Target, a GroES-family chaperonin from an uncultured Caudovirales phage: MLINKNTVASGDIACFKLVNGDEIVAKVVELLGDGFLVNRPCTVIPSQQGLGLMQSLISADINTNITLSKSHVIMYAPVITDIENHYIRTTTGIQPAKSGIIT

Starting design, a 90-residue minibinder: GAARRRRLRASPEQLRQAARAFRHNIDVFRDALAGDMSPAQRRRLERFVERNRREARRMLRIAEAQGSPLAREFRSLERALTALLREVRQ

Backbone model:
Amino acid sequence: MLINKNTVASGDIACFKLVNGDEIVAKVVELLGDGFLVNRPCTVIPSQQGLGLMQSLISADINTNITLSKSHVIMYAPVITDIENHYIRTTTGIQPAKSGIIT
Amino acid sequence: GAARRRRLRASPEQLRQAARAFRHNIDVFRDALAGDMSPAQRRRLERFVERNRREARRMLRIAEAQGSPLAREFRSLERALTALLREVRQ
Repeated sequence: MLINKNTVASGDIACFKLVNGDEIVAKVVELLGDGFLVNRPCTVIPSQQGLGLMQSLISADINTNITLSKSHVIMYAPVITDIENHYIRTTTGIQPAKSGIIT
Repeated sequence: GAARRRRLRASPEQLRQAARAFRHNIDVFRDALAGDMSPAQRRRLERFVERNRREARRMLRIAEAQGSPLAREFRSLERALTALLREVRQ
């Protein structure tokens, strides 16, 4: 039953639990019939402060969109604001505004 | 070929972005190693460090071939990743 609102939309930053046990945070570019087109995926790694976001792809063109196959995804959901801000800092180097200004 | 660079040269900005990404990931790995990790988490971290070292070596080759001043930084990053790998494997 689809009660937990696991729907994501283009433009969302979402997390994906993969069949290999890894958890990915990425920007959703497009919903595909058999998966997701995502940008700038990061892999979640435990850290002293909760979690770290390792950039998953470095040698690929940073703007390359990646297909994440539905067969590899156990579950997915939009991320909470703290993780979204963490992701934005990680992928762009820009501190999301805590006072309403993005620098 | 999304897995490798095809005859494309990396722009200075792409090289800077890669260097920043490696530096960031190294910080993430160091922070993870400072905490308690299960054996499974440690093995997973080892694989991530190995992959990052391999990628840093590739970017070093590209930077050297182009005469980029960032070659020195990629060499330093590769050395840091090698040290981390030894630490994870202890």

The site was a hydrophobic stretch of target strands and loop, running through Ile45, Met54 and Ile58, with Asp22, Ser47 and Ser59 offering polar partners. The binder laid its second and third helices across it. From the second, His24 and Asn25 hydrogen-bonded to the backbone of target Leu53 and Gln55, respectively; from the third, Phe48 rested on target Thr43, Ile45 and Met54. None of these binders was made or assayed, so structures and outcomes alike are predictions. Each mutant was built on the best binder so far, the incumbent, and compared with it.

Following p.Ala32Ser, p.Leu45Phe and p.Phe48Arg, the target was predicted to be bound less well than by the starting design. Binder Ser32 gained a hydrogen bond to the backbone of target Pro46, but Phe45 lost the leucine's contact with target Ile45. Binder Arg48 formed a salt bridge to target Asp22 while binder Arg44 gave one up, so the mutant may have shed hydrophobic packing merely to swap ion pairs.

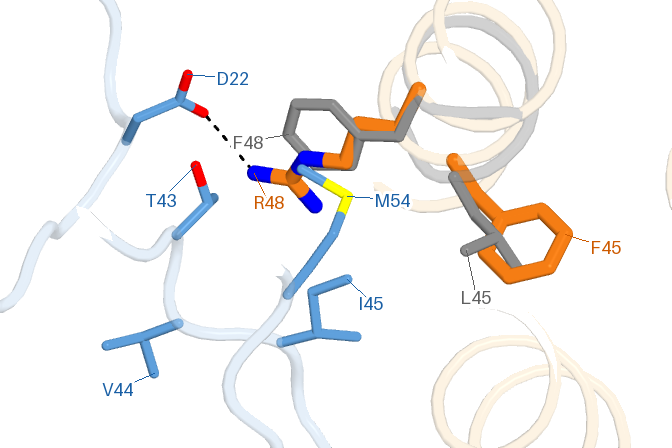
Binder p.Phe48Arg and p.Leu45Phe beside target Asp22, Ile45 and Met54, with old side chains gray, new ones orange and target residues blue. Only one of the repeated predictions is pictured each time, with dashes for its possible hydrogen bonds; the description keeps to bonds found in a majority of the models.

In silico, the affinity of p.Ala21His was on par with the incumbent's. This second-helix position exchanged a contact with target Ile58 for one with Gln55, apparently an even trade, and the alanine stayed.

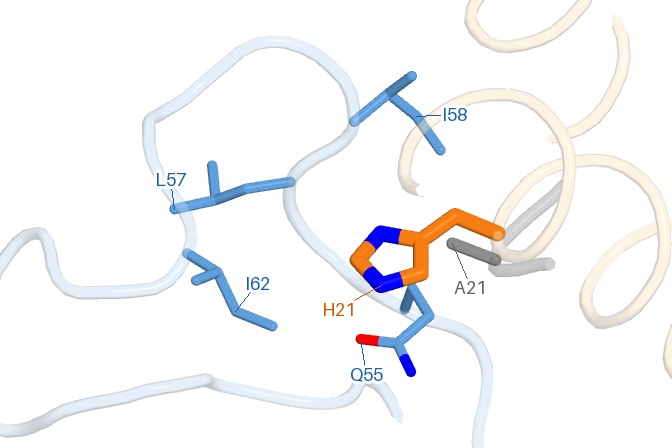
Binder p.Ala21His with target Gln55, Leu57 and Ile58.

All told, the p.Ala21Leu mutant was modelled as binding no differently from the incumbent. Leucine reached both Gln55 and Ile58 on the target, and binder Gln41 picked up target Pro46. The extra contact brought no evident benefit, and the change was dropped.

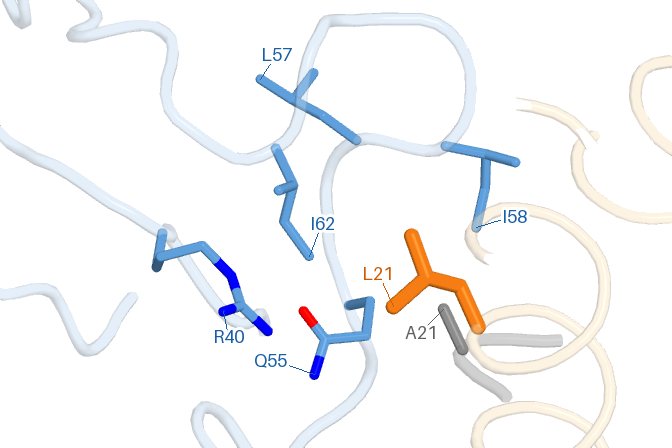
Binder p.Ala21Leu with target Gln55, Ile58 and Ile62.

Predicted binding after p.Val28Leu moved neither up nor down. In the second helix, valine had touched target Ile45 and Gly52; leucine added Leu53 and Met54, and binder Asp31 gained a hydrogen bond to target Gln48. The binder also shifted, so accommodating the longer side chain may have offset the gains.

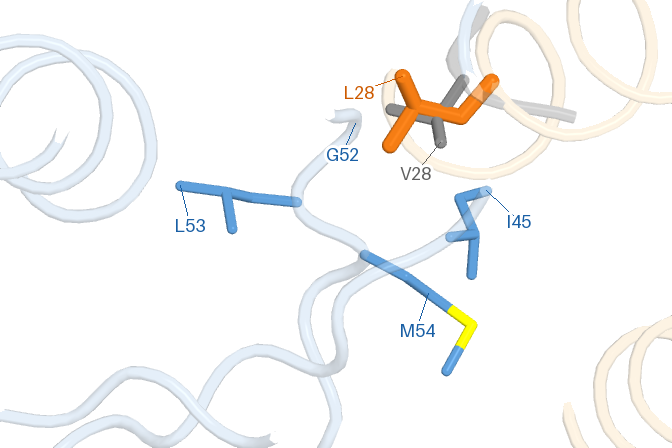
Binder p.Val28Leu against target Ile45, Gly52, Leu53 and Met54.

For p.Phe22Leu, binding was expected to be stronger than the incumbent's, and the change was carried forward. Both side chains leaned from the second helix onto target Ile58, but that residue now met binder Glu55 and parted from binder Ala21. Perhaps the smaller leucine let the helices settle more comfortably around it while keeping the contact hydrophobic.

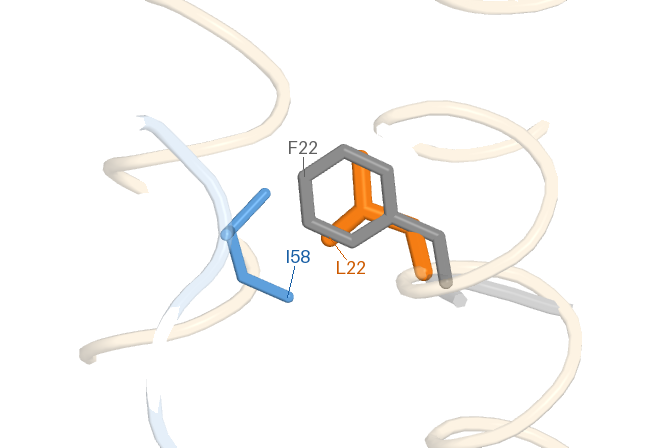
Binder p.Phe22Leu next to target Ile58.

With p.His24Ser, p.Asn25Gln and p.Phe48Trp, the target was predicted to be held far more weakly than by the incumbent. The mutant could not be placed reliably. Both residues bonding to the backbone of target Leu53 and Gln55 had been altered, along with the ring over target Ile45 and Met54, so no single change could be blamed.

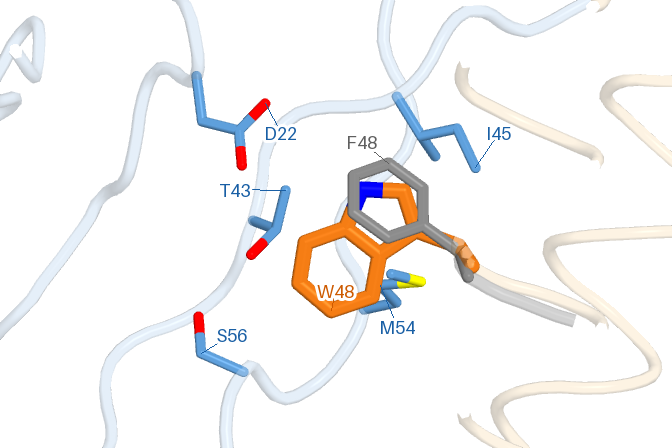
Binder p.Phe48Trp with target Asp22, Thr43, Ile45 and Met54.

The computed affinity of the p.Ala32Trp, p.Phe48Lys and p.Glu55Thr mutant declined relative to the incumbent's. Binder Trp32 lay on target Ile45 and Pro46, which alanine had only grazed. Binder Lys48 paired with target Asp22 but gave up Thr43 and Ile45, and binder Thr55 lacked the glutamate's hydrogen bond to target Ser59. Those losses plausibly outweighed the new contacts.

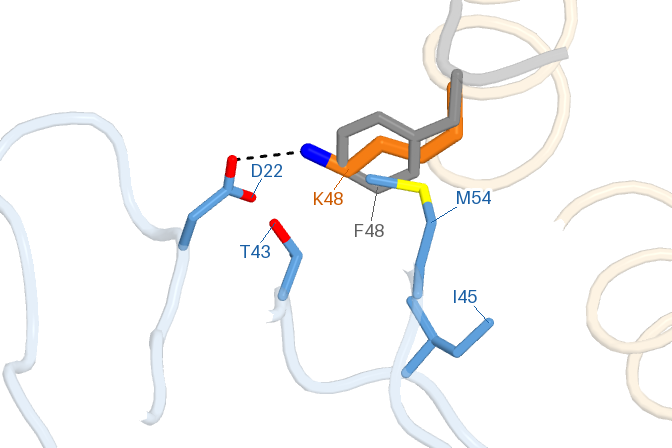
Binder p.Phe48Lys with target Asp22, Thr43, Ile45 and Met54.

On balance, p.Gln14Tyr was predicted to bind like the incumbent. Early in the second helix, glutamine had scarcely reached target Asp61, whereas tyrosine met target Ser59 and Gly100 and hydrogen-bonded to the Ser59 backbone. Binder His24 meanwhile lost target Thr90, possibly cancelling the gain.

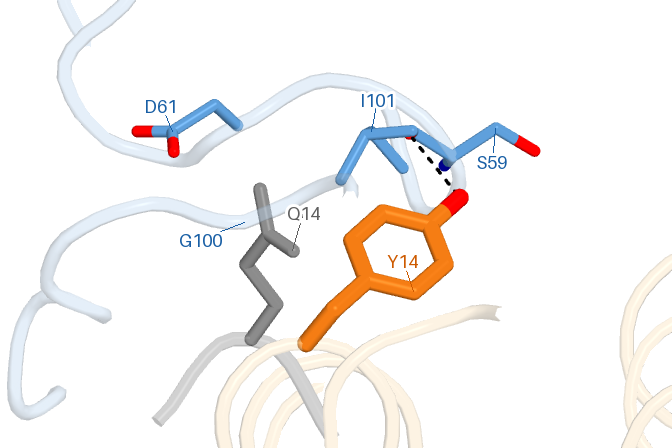
Binder p.Gln14Tyr near target Ser59, Asp61 and Gly100.

Modelled binding after p.Asp31Leu stayed level with the incumbent's. The second-helix aspartate had rested against target Ser47, which leucine only brushed, suggesting that the carboxylate was dispensable in this background.

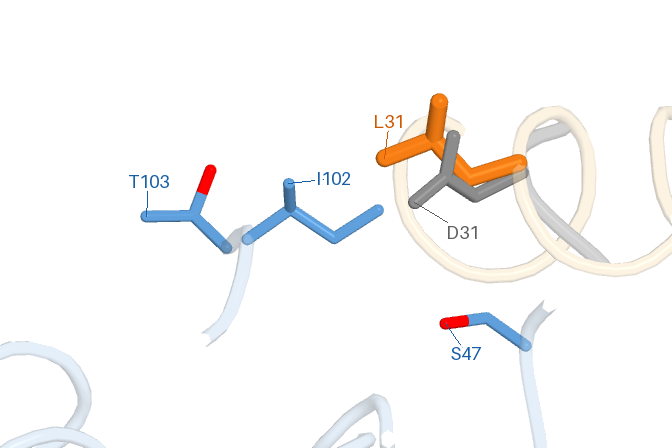
Binder p.Asp31Leu near target Ser47, Ile102 and Thr103.

For p.Ala21Ser, p.Asn25Leu and p.Asp31Thr together, expected binding was far weaker than the incumbent's, and no dependable arrangement emerged. The original residues had touched target Ser47, Met54 and Gln55. Leucine's side chain cannot reproduce the asparagine's hydrogen bond to the target backbone, which made it a suspect, though this mutant could not separate the changes.

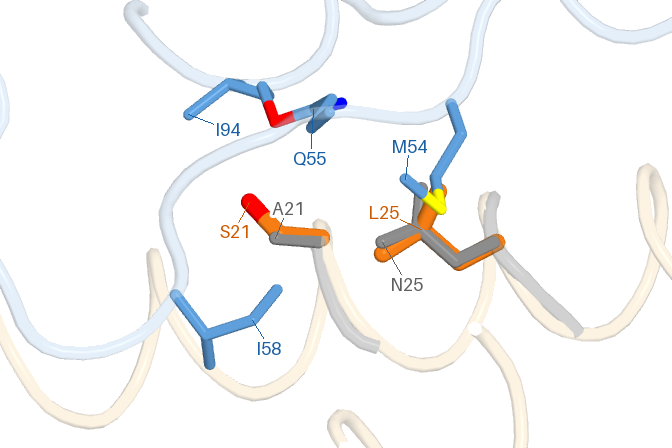
Binder p.Asn25Leu and p.Ala21Ser, laid onto the earlier design's pose, with target Met54, Gln55 and Ile58.

Following p.Asn52Tyr, the target was predicted to be bound less well than by the incumbent. The third-helix asparagine had hardly met target Met54 and Ile58; tyrosine pressed on both and hydrogen-bonded to the backbone of target Gln55 and Ser56. Binder Asn25, however, lost its packing against target Gln55. The large ring may have disturbed a neighbouring interaction worth more than its own.

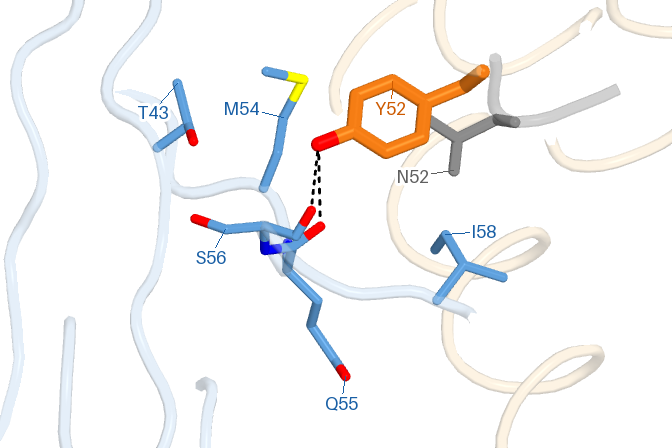
Binder p.Asn52Tyr with target Met54, Gln55, Ser56 and Ile58.

In silico, combining p.Arg20His, p.Asn25Tyr and p.Phe48Thr sent affinity far below the incumbent's, leaving no trustworthy complex to inspect. Binder Arg20 had made no lasting target contact. The likelier causes were replacing the amide bonded to target Gln55, removing the ring on target Ile45 and Met54, or both.

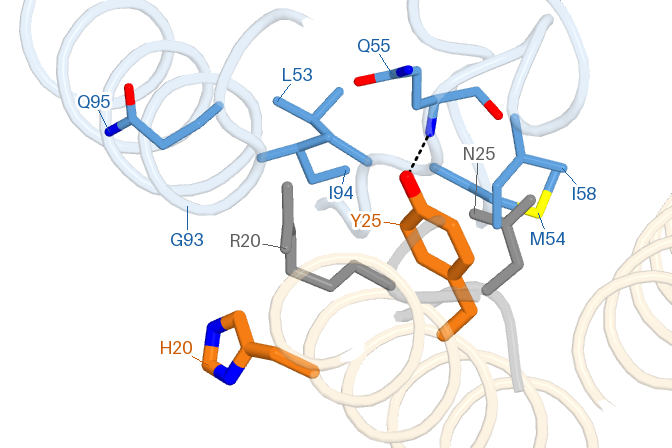
Binder p.Asn25Tyr and p.Arg20His with target Met54, Gln55 and Ile94.

Taken alone, p.Asn25Leu was predicted to bind far more weakly than the incumbent, again without a convincing placement. The asparagine had nestled against target Met54 and Gln55 while hydrogen-bonding to the Gln55 backbone. Leucine is similar in size but has no amide, which pointed to that bond as an anchor. This change by itself could also account for the earlier triple mutant that contained it.

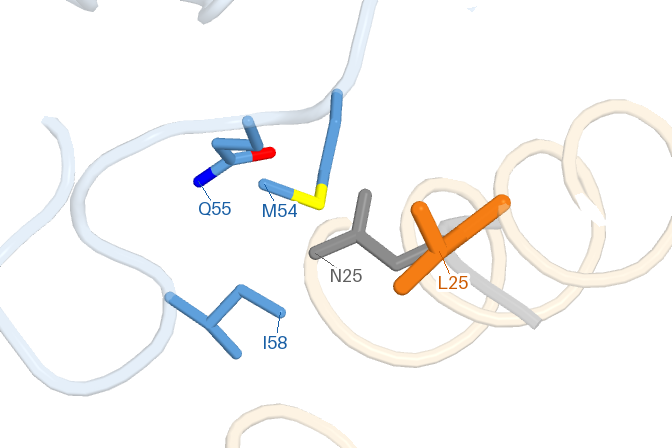
Binder p.Asn25Leu with target Met54, Gln55 and Ile58.

Predicted binding after p.Ala21Gly moved upward, and this mutant became the incumbent. Alanine had sat against target Gln55, whereas glycine only skimmed Gln55 and Ile58; elsewhere, binder Phe48 gained contact with target Asp22. The contacts did not really explain the improvement, and simple relief of crowding was doubtful, since histidine and leucine had earlier been tolerated here.

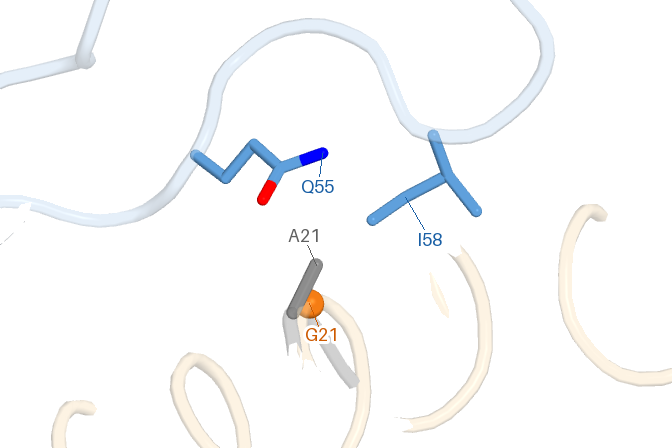
Binder p.Ala21Gly beside target Gln55 and Ile58.

For p.Gln41Glu, binding was expected to match the incumbent's. The third-helix glutamine had leaned on target Pro46, and glutamate nearly let go of it, so that contact probably contributed little. Glutamine was retained.

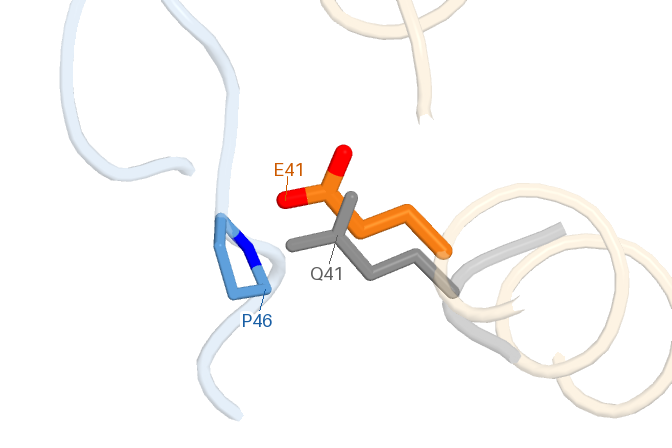
Binder p.Gln41Glu beside target Pro46.

After p.Gly21Ile, p.His24Ser and p.Ala32Leu, the target was predicted to be held less tightly than by the incumbent. Binder Ile21 met target Gln55 and Ile58, and binder Leu32 met target Ile45 and Ile101, but serine lost the histidine's hydrogen bond to the backbone of target Leu53. The binder shifted, its Asn25 and Val28 losing their packing on target Gln55 and Ile45, respectively. Added bulk, the missing bond or both could have been responsible.

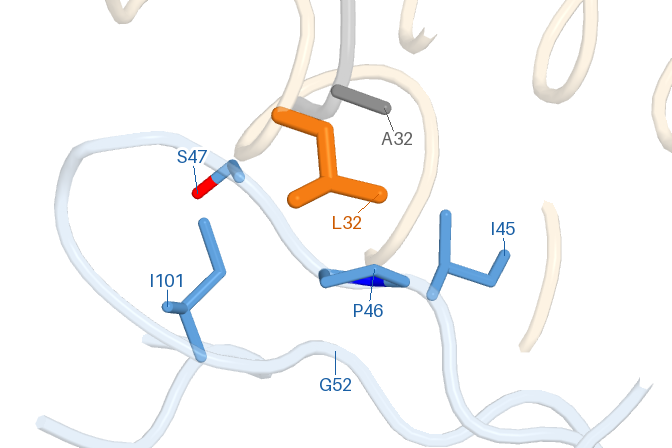
Binder p.Ala32Leu with target Ile45, Pro46 and Ile101.

The computed affinity of the p.Ala34Gly, p.Phe48His and p.Arg51Ala mutant improved over the incumbent's, and all three changes were kept. Binder His48 hydrogen-bonded to target Asp22 while still covering Ile45 and Met54, as might suit a polar ring between an acid and a hydrophobic patch. The backbone hydrogen bond to target Gln48 passed from binder position 34 to Asp31, and binder Phe29 lost target Ile45. Neither residue at binder position 51 engaged the target steadily. The credit could not be assigned to any one change.

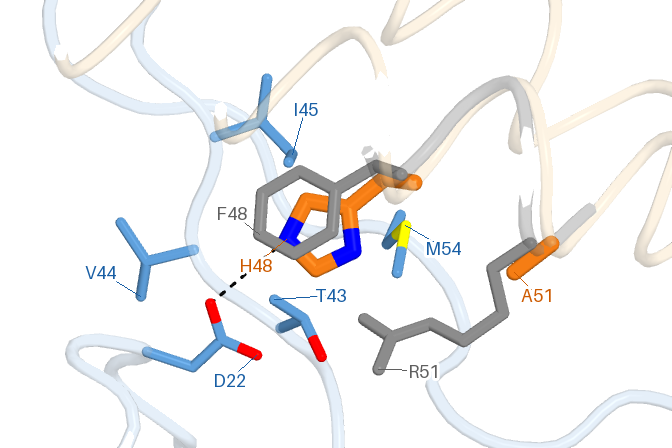
Binder p.Phe48His and p.Arg51Ala with target Asp22, Ile45 and Met54.

That mutant was the best overall, with a confidently modelled interface and far stronger predicted binding than the starting design. It carried p.Ala21Gly, p.Phe22Leu, p.Ala34Gly, p.Phe48His and p.Arg51Ala.

Final design: GAARRRRLRASPEQLRQAARGLRHNIDVFRDALGGDMSPAQRRRLERHVEANRREARRMLRIAEAQGSPLAREFRSLERALTALLREVRQ

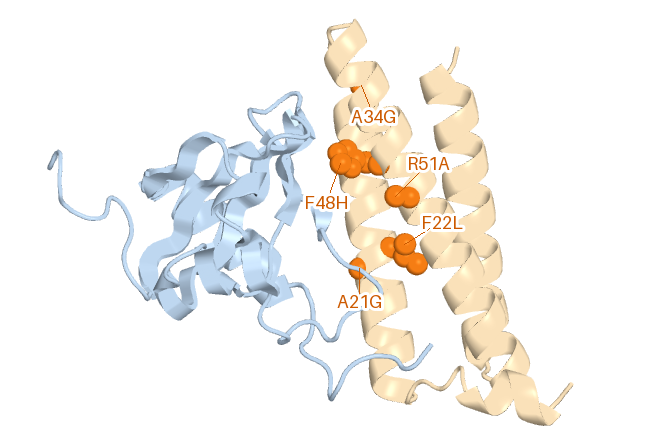
The final complex, with the target pale blue, the binder pale orange and side chains that differ from the start as orange spheres.

The predictions favored, above all, a binder that hydrogen-bonded to the target's strand backbone, through Asn25 to target Gln55 and, on less direct evidence, His24 to target Leu53. Around those bonds they favored hydrophobic cover: binder Leu22 on target Ile58, Val28 on target Ile45 and Met54, and Phe29 on target Met54. Glycine did best at binder position 21. At position 48, the best design had a histidine that reached target Asp22 without leaving the hydrophobic patch; arginine, lysine, tryptophan and threonine appeared only in poorer mutants, though no change there was tried alone. Binder Asp31 and Glu55 supplied hydrogen bonds to the target's loops, the former apparently replaceable. The things to avoid were replacing the amide at binder position 25, putting a bulky ring at 52, and assuming that a larger side chain with more contacts would raise predicted affinity.